# Nanobody swaps against a Spirosoma DUF7674 protein

The target was a DUF7674 domain-containing protein from Spirosoma.

Target sequence: MRTTIDQTNLRQLLAEQIPEAAATFKALPGGTSVFVTLHKLCEVTSVLAHQNRFRAVKHCLLAAEDLLLHAEPRISNAVCSVYVFQLSRLLDKRDARAEVIHYLLPKALRAEYRRQITSCLP

Starting nanobody: QVQLVETGGGSVQAGDSLTLSCAASERIFRLLWIGWYRQVPGKEREPVAALVPKRGTKNYADSVEGRFTISRDNAKNTMYLRMSSLKPEDTAVYYCAALLAGSPDDVYEYWGQGTQVTVSS

The predicted pose of the binder on its target:
Amino acid sequence: MRTTIDQTNLRQLLAEQIPEAAATFKALPGGTSVFVTLHKLCEVTSVLAHQNRFRAVKHCLLAAEDLLLHAEPRISNAVCSVYVFQLSRLLDKRDARAEVIHYLLPKALRAEYRRQITSCLP
Amino acid sequence: QVQLVETGGGSVQAGDSLTLSCAASERIFRLLWIGWYRQVPGKEREPVAALVPKRGTKNYADSVEGRFTISRDNAKNTMYLRMSSLKPEDTAVYYCAALLAGSPDDVYEYWGQGTQVTVSS
């Protein structure tokens, strides 16, 4: 059973769930906003993806899924509006990396991605 | 559990070609991702080439595009890296790697032990 995820524990939780980027999240200043933190998570995901470190990418995706499902509404909304929105840059490509990330995408993030690409089509 | 064994490394002259092999203990088509990485001492391991077995999609680092080719032989459970127009900058230990997923949430990464490639000017 987990403590409710809010701005005060977000950085530490991401550092714990994503060992490959723990130092990055621990280095964020106290008081860093939810918005900036989710942008950082997307940046971390993109860097790891371009390095073909897909197990680490999976850790990022699972951390984002956990936030979407279990965090306070401000954070879960930011997962949709910041993280998934920006992650589409990787997912929309037609290359090997995108194919792997599509396979690894957890259920709730996948549903949100589908919702966003359907909403943007004429 | 997947075992990966690289062979084919060695010393060559700049401009030469060399083909690396990676034999897998698992059927290649069951892997989500297979690829080659290289590491120069004191630097991080970097991606070189990759293949998604299900669709055959390939991807290359910019520094090797047009010179290196990844391929596979499913009957032999072996992946290959054909390296042509080799440069001294290509000198590194080359590793093959594979990603196996029992499910989208159960992802396992396997590495070979590496094979040295040395390119003399």
């Amino acid at each position: 059973m987990r403590t409710t995820i809010d701005q005060t524990n977000l950085r530490q939780l991401l550092a714990e769930q994503i060992p490959e980027a723990a130092a990055t999240f621990k280095a964020l200043p106290g008081g860093t906003s939810v918005f900036v933190t989710l942008h950082k998570l997307c940046e971390v995901t993109s860097v790891l993806a371009h390095q073909n470190r897909f197990r680490a990418v999976k850790h990022c995706l699972l951390a984002a899924e956990d936030l979407l499902l279990h965090a306070e509404p401000r954070i879960s909304n930011a997962v949709c509006s910041v993280y998934v929105f920006q992650l589409s840059r990787l997912l929309d490509k037609r290359d090997a990396r995108a194919e792997v990330i599509h396979y690894l995408l957890p259920k709730a993030l996948r549903a949100e991605y589908r919702r966003q690409i359907t909403s943007c089509l004429p | 559990q997947v075992q990966l064994v690289e062979t084919g490394g060695g010393s060559v002259q700049a401009g030469d070609s060399l083909t690396l092999s990676c034999a897998a203990s698992e059927r290649i088509f069951r892997l989500l991702w297979i690829g080659w990485y290289r590491q120069v001492p004191g630097k991080e391991r970097e991606p070189v080439a990759a293949l998604v077995p299900k669709r055959g999609t390939k991807n290359y680092a910019d520094s090797v595009e047009g010179r290196f080719t990844i391929s596979r032989d499913n009957a032999k459970n072996t992946m290959y890296l054909r390296m042509s127009s080799l440069k001294p900058e290509d000198t590194a230990v080359y590793y093959c790697a594979a990603l196996l997923a029992g499910s989208p949430d159960d992802v396992y990464e396997y590495w070979g032990q590496g094979t040295q490639v040395t390119v003399s000017s």

All structures and binding effects described here were predicted by computation, and none was measured.

## E109→D

The calculation rated this mutant level with the starting design, which remained the incumbent. In the binder's CDR3, E109 only grazed target R55, whereas the shorter aspartate packed against it. Both side chains offer a negative charge to this helical arginine, which may be why the closer contact made no clear difference.

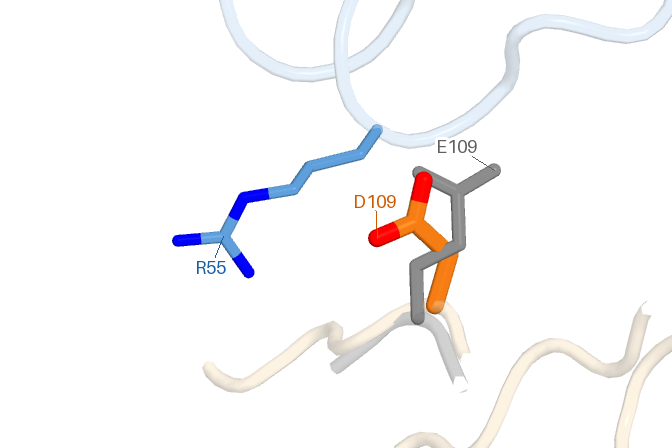
E109→D beside target R55, with the old side chain in gray, the new one in orange and the target residue in blue. Throughout, dashed lines are the polar contacts of just the one model drawn; some don't hold up in repeat predictions, and the text doesn't count them.

## Y108→T

Y108→T was favored by the calculation and became the incumbent. Neither tyrosine nor threonine at this CDR3 position kept a steady contact with the target. The neighboring binder V107 began to pack on target R55, while binder L32 lost its contacts with target V100 and L104. Removing the bulky ring may have let the loop settle differently, but the contacts alone did not explain the gain.

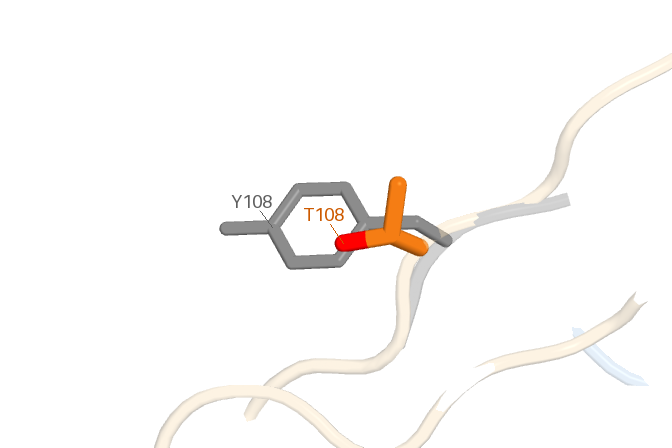
Y108→T, with no target residue near enough to draw.

## L32→T + V52→A + R55→Q + V107→G

The calculation strongly disfavored this mutant and found no reliable way to place it on the target. In the incumbent, CDR1 L32 lay against target Y103, CDR2 V52 against target A96 and E99, CDR2 R55 against target E99, and CDR3 V107 against target R55. The swaps stripped nonpolar surface from all three loops, a plausible cause of the loss, though no single swap could be blamed.

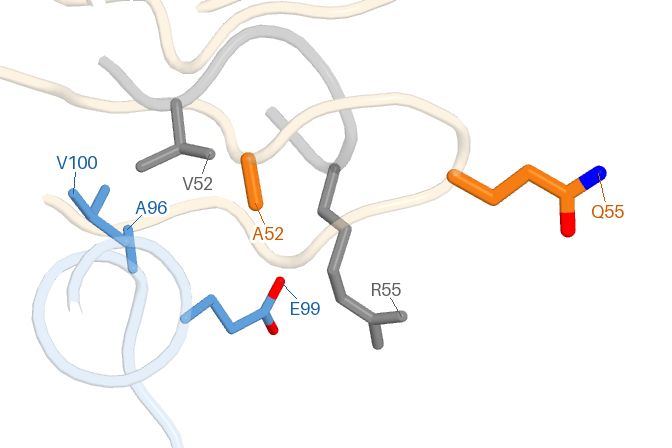
V52→A and R55→Q on the binder, with target A96, E99 and V100.

## K58→T

This swap was disfavored relative to the incumbent. Binder position 58, in CDR2, had no lasting target contact as either lysine or threonine. The packing of binder V107 on target R55 disappeared, but nothing at the swapped site accounted for the result.

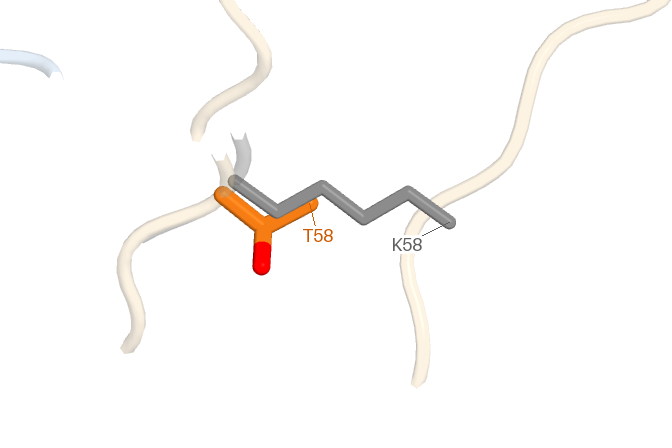
Binder K58→T, with no target residue within drawing range.

## R55→S

The calculation had no clear preference between this mutant and the incumbent, which was kept. Binder R55 had packed on target E99, and serine hydrogen-bonded to that glutamate instead. Elsewhere, binder D105 gained a salt bridge to target K58, and binder V107 came off target R55. A small hydroxyl group apparently served E99 about as well as a long, positively charged side chain.

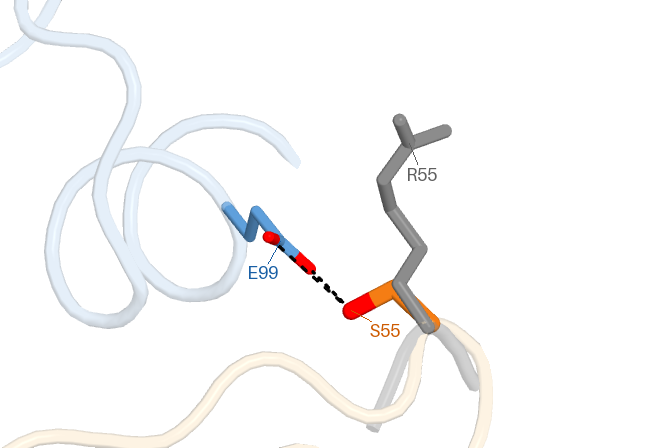
Binder R55→S next to target E99.

## G102→P

G102→P came out about even and was not carried forward. The CDR3 glycine had no steady target contact, and proline only brushed target Y103. Binder L32 regained target V100 and L104, and the backbone of binder A101 formed a hydrogen bond to target Y103. The loop seemed to tolerate a more rigid residue, but the added contacts brought no clear gain in predicted binding.

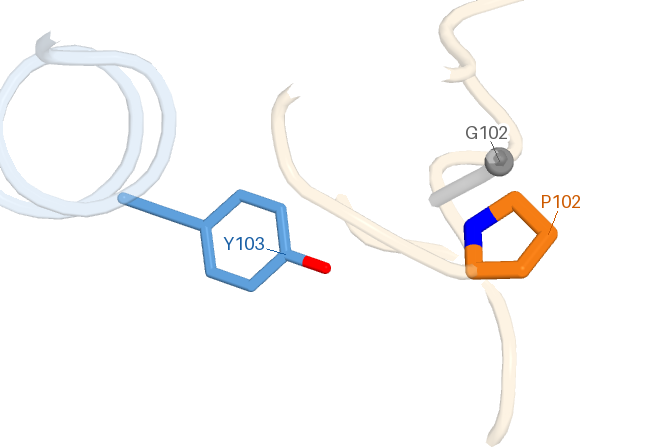
G102→P with target Y103.

## F29→S

This mutant was neither favored nor disfavored, so the incumbent stood. Neither residue at this CDR1 position engaged the target steadily, which may explain why the aromatic ring was dispensable. Binder L32 picked up target V100, binder P104 packed on target Y103, and binder D105 formed a salt bridge with target K58, while binder V107 lost target R55.

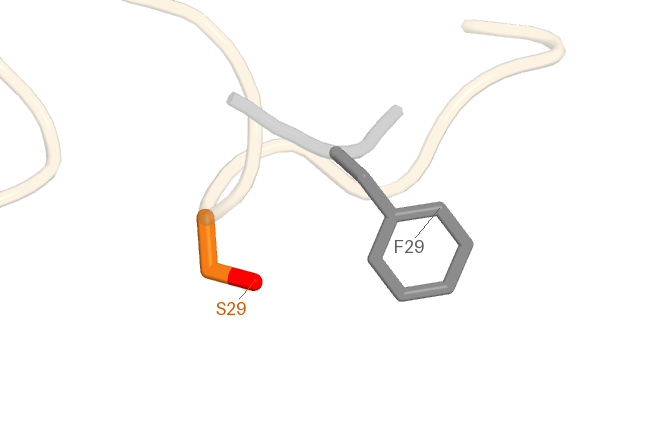
F29→S, with the old binder laid onto the new pose and no target residue close enough to show.

## R30→I + L32→R + W33→F + P104→L

Together these swaps were heavily disfavored, and no dependable complex was predicted. Binder W33 had rested on target N52, F54, A96, R97 and V100, and binder L32 on target Y103. Binder R30 and P104 had only skimmed target Y103 and K58, respectively. Putting a charge at position 32 or shrinking the ring at 33 could have upset the CDR1 packing, but this mutant did not separate the swaps' effects.

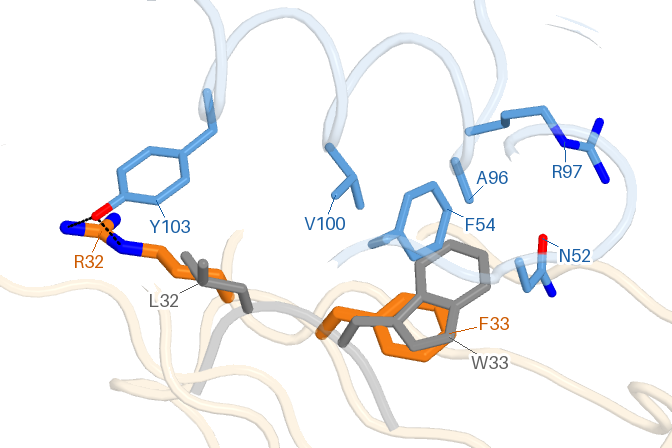
W33→F and L32→R among target N52, F54, A96, R97, V100 and Y103.

## W33→K

The calculation disfavored W33→K by a wide margin and could not settle on a bound position. The tryptophan had covered the nonpolar target residues F54, A96 and V100, along with N52 and R97. Lysine would bring a positive charge onto that largely hydrophobic patch, close to an arginine. The cost of burying the charge and the loss of packing were the likely causes.

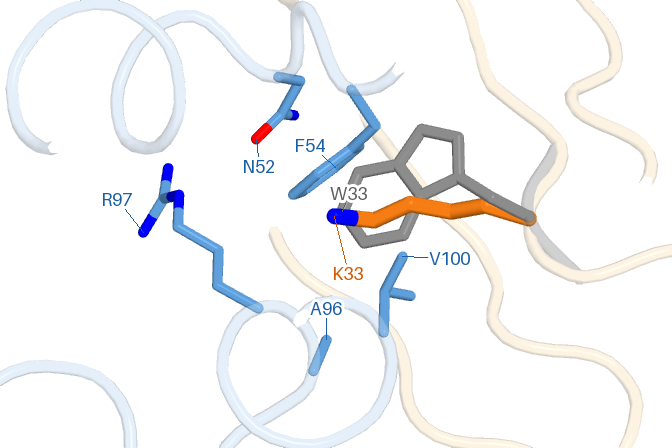
W33→K laid onto the earlier design's pose, with target N52, F54, A96, R97 and V100.

## L99→H

Histidine here was strongly disfavored. Binder L99, in CDR3, packed on target F54, and H99 did too, so no lost contact explained the drop. Histidine is flatter and more polar than leucine, and its ring nitrogens may have lacked hydrogen-bond partners beside the phenylalanine.

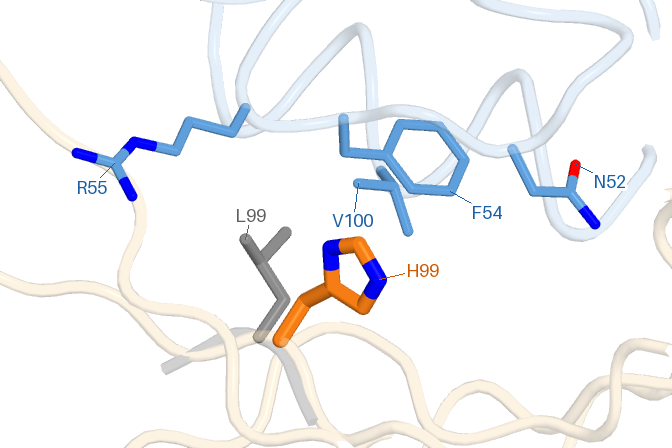
L99→H with target N52, F54, R55 and V100.

## D105→Y

The calculation disfavored this CDR3 swap. Binder D105 had light contact with target K58 and L62, while tyrosine made only glancing contact with target K58, Y103, L105 and R110. The larger ring thus found no firm seat. The swap also removed a negative charge near target K58, an attraction that may have helped even without a steady salt bridge.

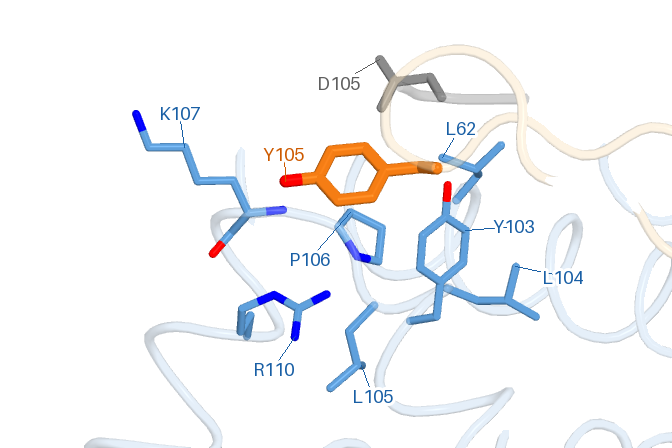
Binder D105→Y with target L62, Y103, L104, L105, P106, K107 and R110.

## P104→D

P104→D was disfavored against the incumbent. The CDR3 proline had just reached target K58, and aspartate held no steady contact at all, although binder T57 gained packing on target D95. A negative charge near the lysine was therefore not enough to make a salt bridge. Proline may have mattered more for shaping the loop than for its own contact.

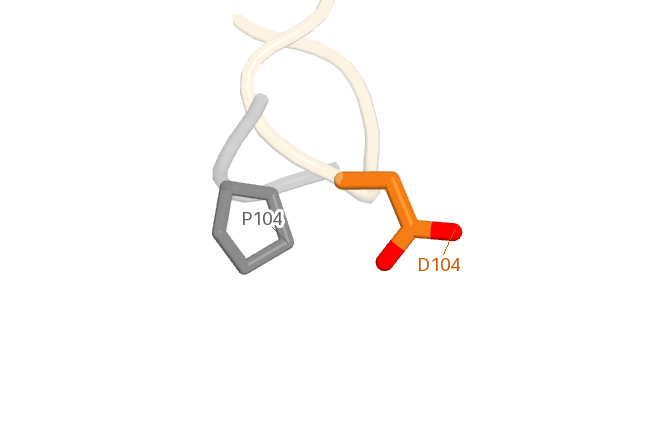
Binder P104→D, with no target residue near enough to appear.

## V52→L

This mutant was sharply disfavored by the calculation. Leucine in CDR2 packed on target A96 and E99, just as valine had. Binder P104 gained packing on target Y103 and binder D105 a salt bridge to target K58, while binder V107 lost target R55. The same shifts had accompanied the neutral F29→S, so they did not explain the drop. The longer side chain may have fitted poorly against the target helix.

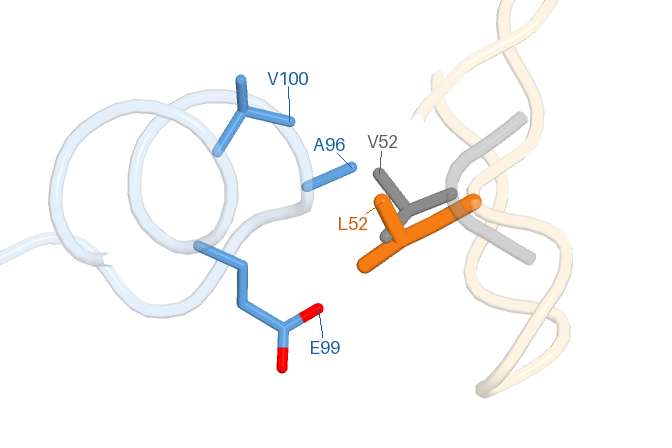
V52→L beside target A96, E99 and V100.

## W33→R + N59→D + L99→P + D105→Q

The calculation strongly disfavored this combination and gave no trustworthy pose. In the incumbent, binder W33 covered the patch around target F54 and V100, and binder L99 also met F54. Binder N59 hydrogen-bonded to target R97, and binder D105 lightly touched target K58 and L62. A positive charge at 33 echoed W33→K, and proline could have distorted the base of CDR3, but the individual contributions were unresolved.

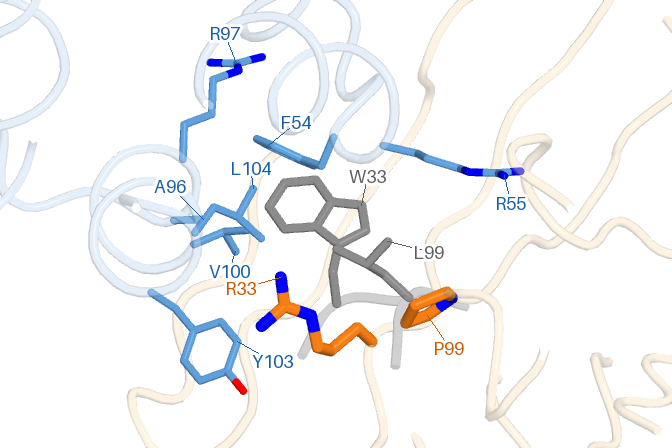
W33→R and L99→P laid onto the earlier design's pose, with target F54, R55, A96, R97, V100, Y103 and L104.

## R55→S + K58→T + V107→L + E109→D

This mutant was favored by the calculation and became the incumbent, adding all four swaps to Y108→T. Where binder V107 had packed only on target R55, leucine also reached target K58 and L104, and its backbone hydrogen-bonded to target R55. Binder D109 kept the glutamate's packing on that arginine and added a salt bridge.

In CDR2, S55 exchanged packing on target E99 for a hydrogen bond, and T58 grazed target D95 and A96, where lysine had made no steady contact. Binder T57 gained packing on target D95, and binder N59 a hydrogen bond to it. Binder L32 regained target V100, while framework P47 lost target N52.

Tried singly, R55→S and E109→D had been neutral, the latter in the starting design, and K58→T had been disfavored. V107→L was never tried alone, so the gain could be credited only to the set.

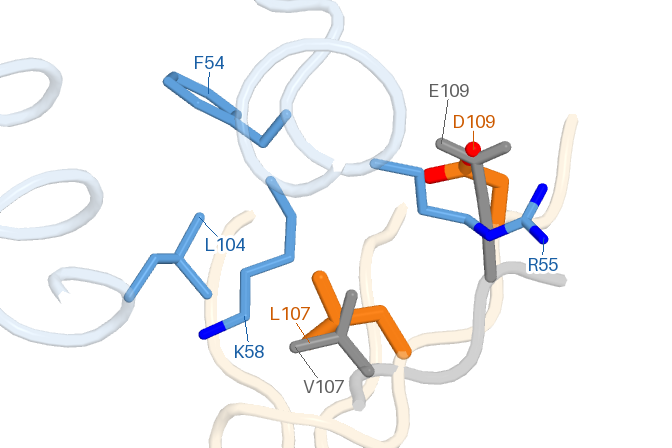
V107→L and E109→D with target F54, R55, K58 and L104.

## W33→L

The calculation favored W33→L, making this mutant the incumbent. By now the tryptophan packed on target N52, F54 and V100, and leucine retained the hydrophobic partners F54 and V100. Binder P47 regained target N52, and binder N59 lost its hydrogen bond to target D95.

Set against W33→K, this suggested that the site needed nonpolar character more than a large ring. Phenylalanine and arginine had appeared only in disfavored combinations, so neither could be judged alone. Leucine was also tried in a different background from the others.

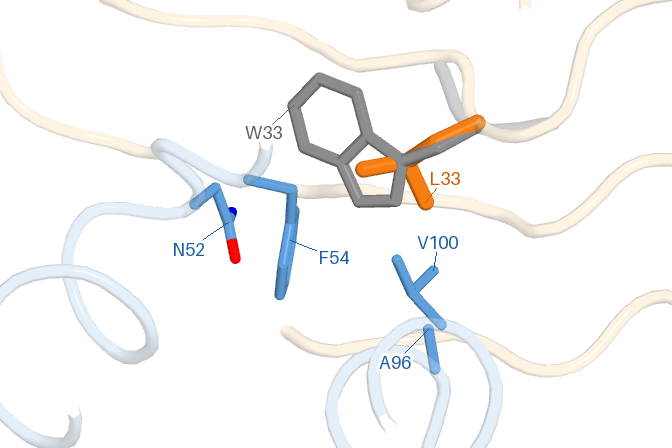
W33→L with target N52, F54, A96 and V100.

## I34→V

I34→V was heavily disfavored, with no reliable placement on the target, and the incumbent was kept. Binder I34, in CDR1, had no steady target contact, so the interface offered no explanation. This position usually points into a nanobody's core, and even a small loss of bulk might have shifted the neighboring L32 and L33.

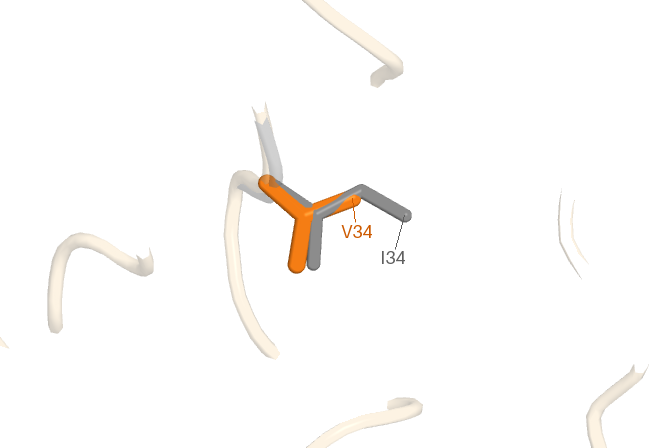
I34→V laid onto the earlier design's pose, with no target residue close enough to draw.

## W33→L + R55→S + K58→T + V107→L + Y108→T + E109→D

The best design overall carried these six swaps. The calculation strongly favored it over the starting nanobody and predicted its interface with confidence.

Final nanobody: QVQLVETGGGSVQAGDSLTLSCAASERIFRLLLIGWYRQVPGKEREPVAALVPKSGTTNYADSVEGRFTISRDNAKNTMYLRMSSLKPEDTAVYYCAALLAGSPDDLTDYWGQGTQVTVSS

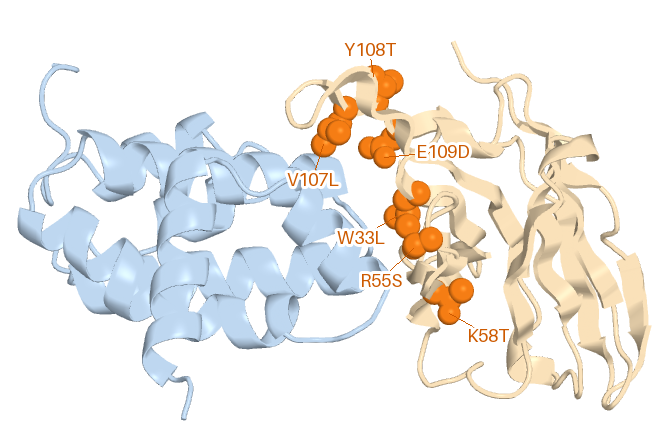
The whole final complex, with the target in pale blue, the binder in pale orange and the side chains that differ from the start as orange spheres.

## What the predictions favored

At the target's hydrophobic patch, the predictions favored nonpolar side chains. Binder L33 lay on target F54 and V100, binder L32 on target V100 and Y103, and binder A101 and P104 on target Y103. Leucine was also much preferred to histidine at binder 99, although its contact with F54 was not among those of the final interface.

Around target D95, A96, R97 and E99, the favored CDR2 had a compact V52 and small polar residues. Binder S55 and T57 hydrogen-bonded to target E99, binder T58 paired backbone to backbone with target A96, and binder N59 packed on target R97. Target N52 was held by hydrogen bonds from N59 and framework Y37 and by packing from framework P47, though the framework residues were never varied.

Opposite the basic target residues R55 and K58, the favored CDR3 combined acids with an aliphatic side chain. Binder D105 formed a salt bridge to K58, D109 lay against R55, and L107 spanned both and reached target L104. Threonine was preferred to tyrosine at binder 108 despite making no steady contact.

On the binder, the predictions argued against lysine at 33, histidine at 99, leucine at 52, aspartate at 104 and tyrosine at 105. They also argued against K58→T on its own and against trimming I34 to valine, even though neither original residue had steadily touched the target.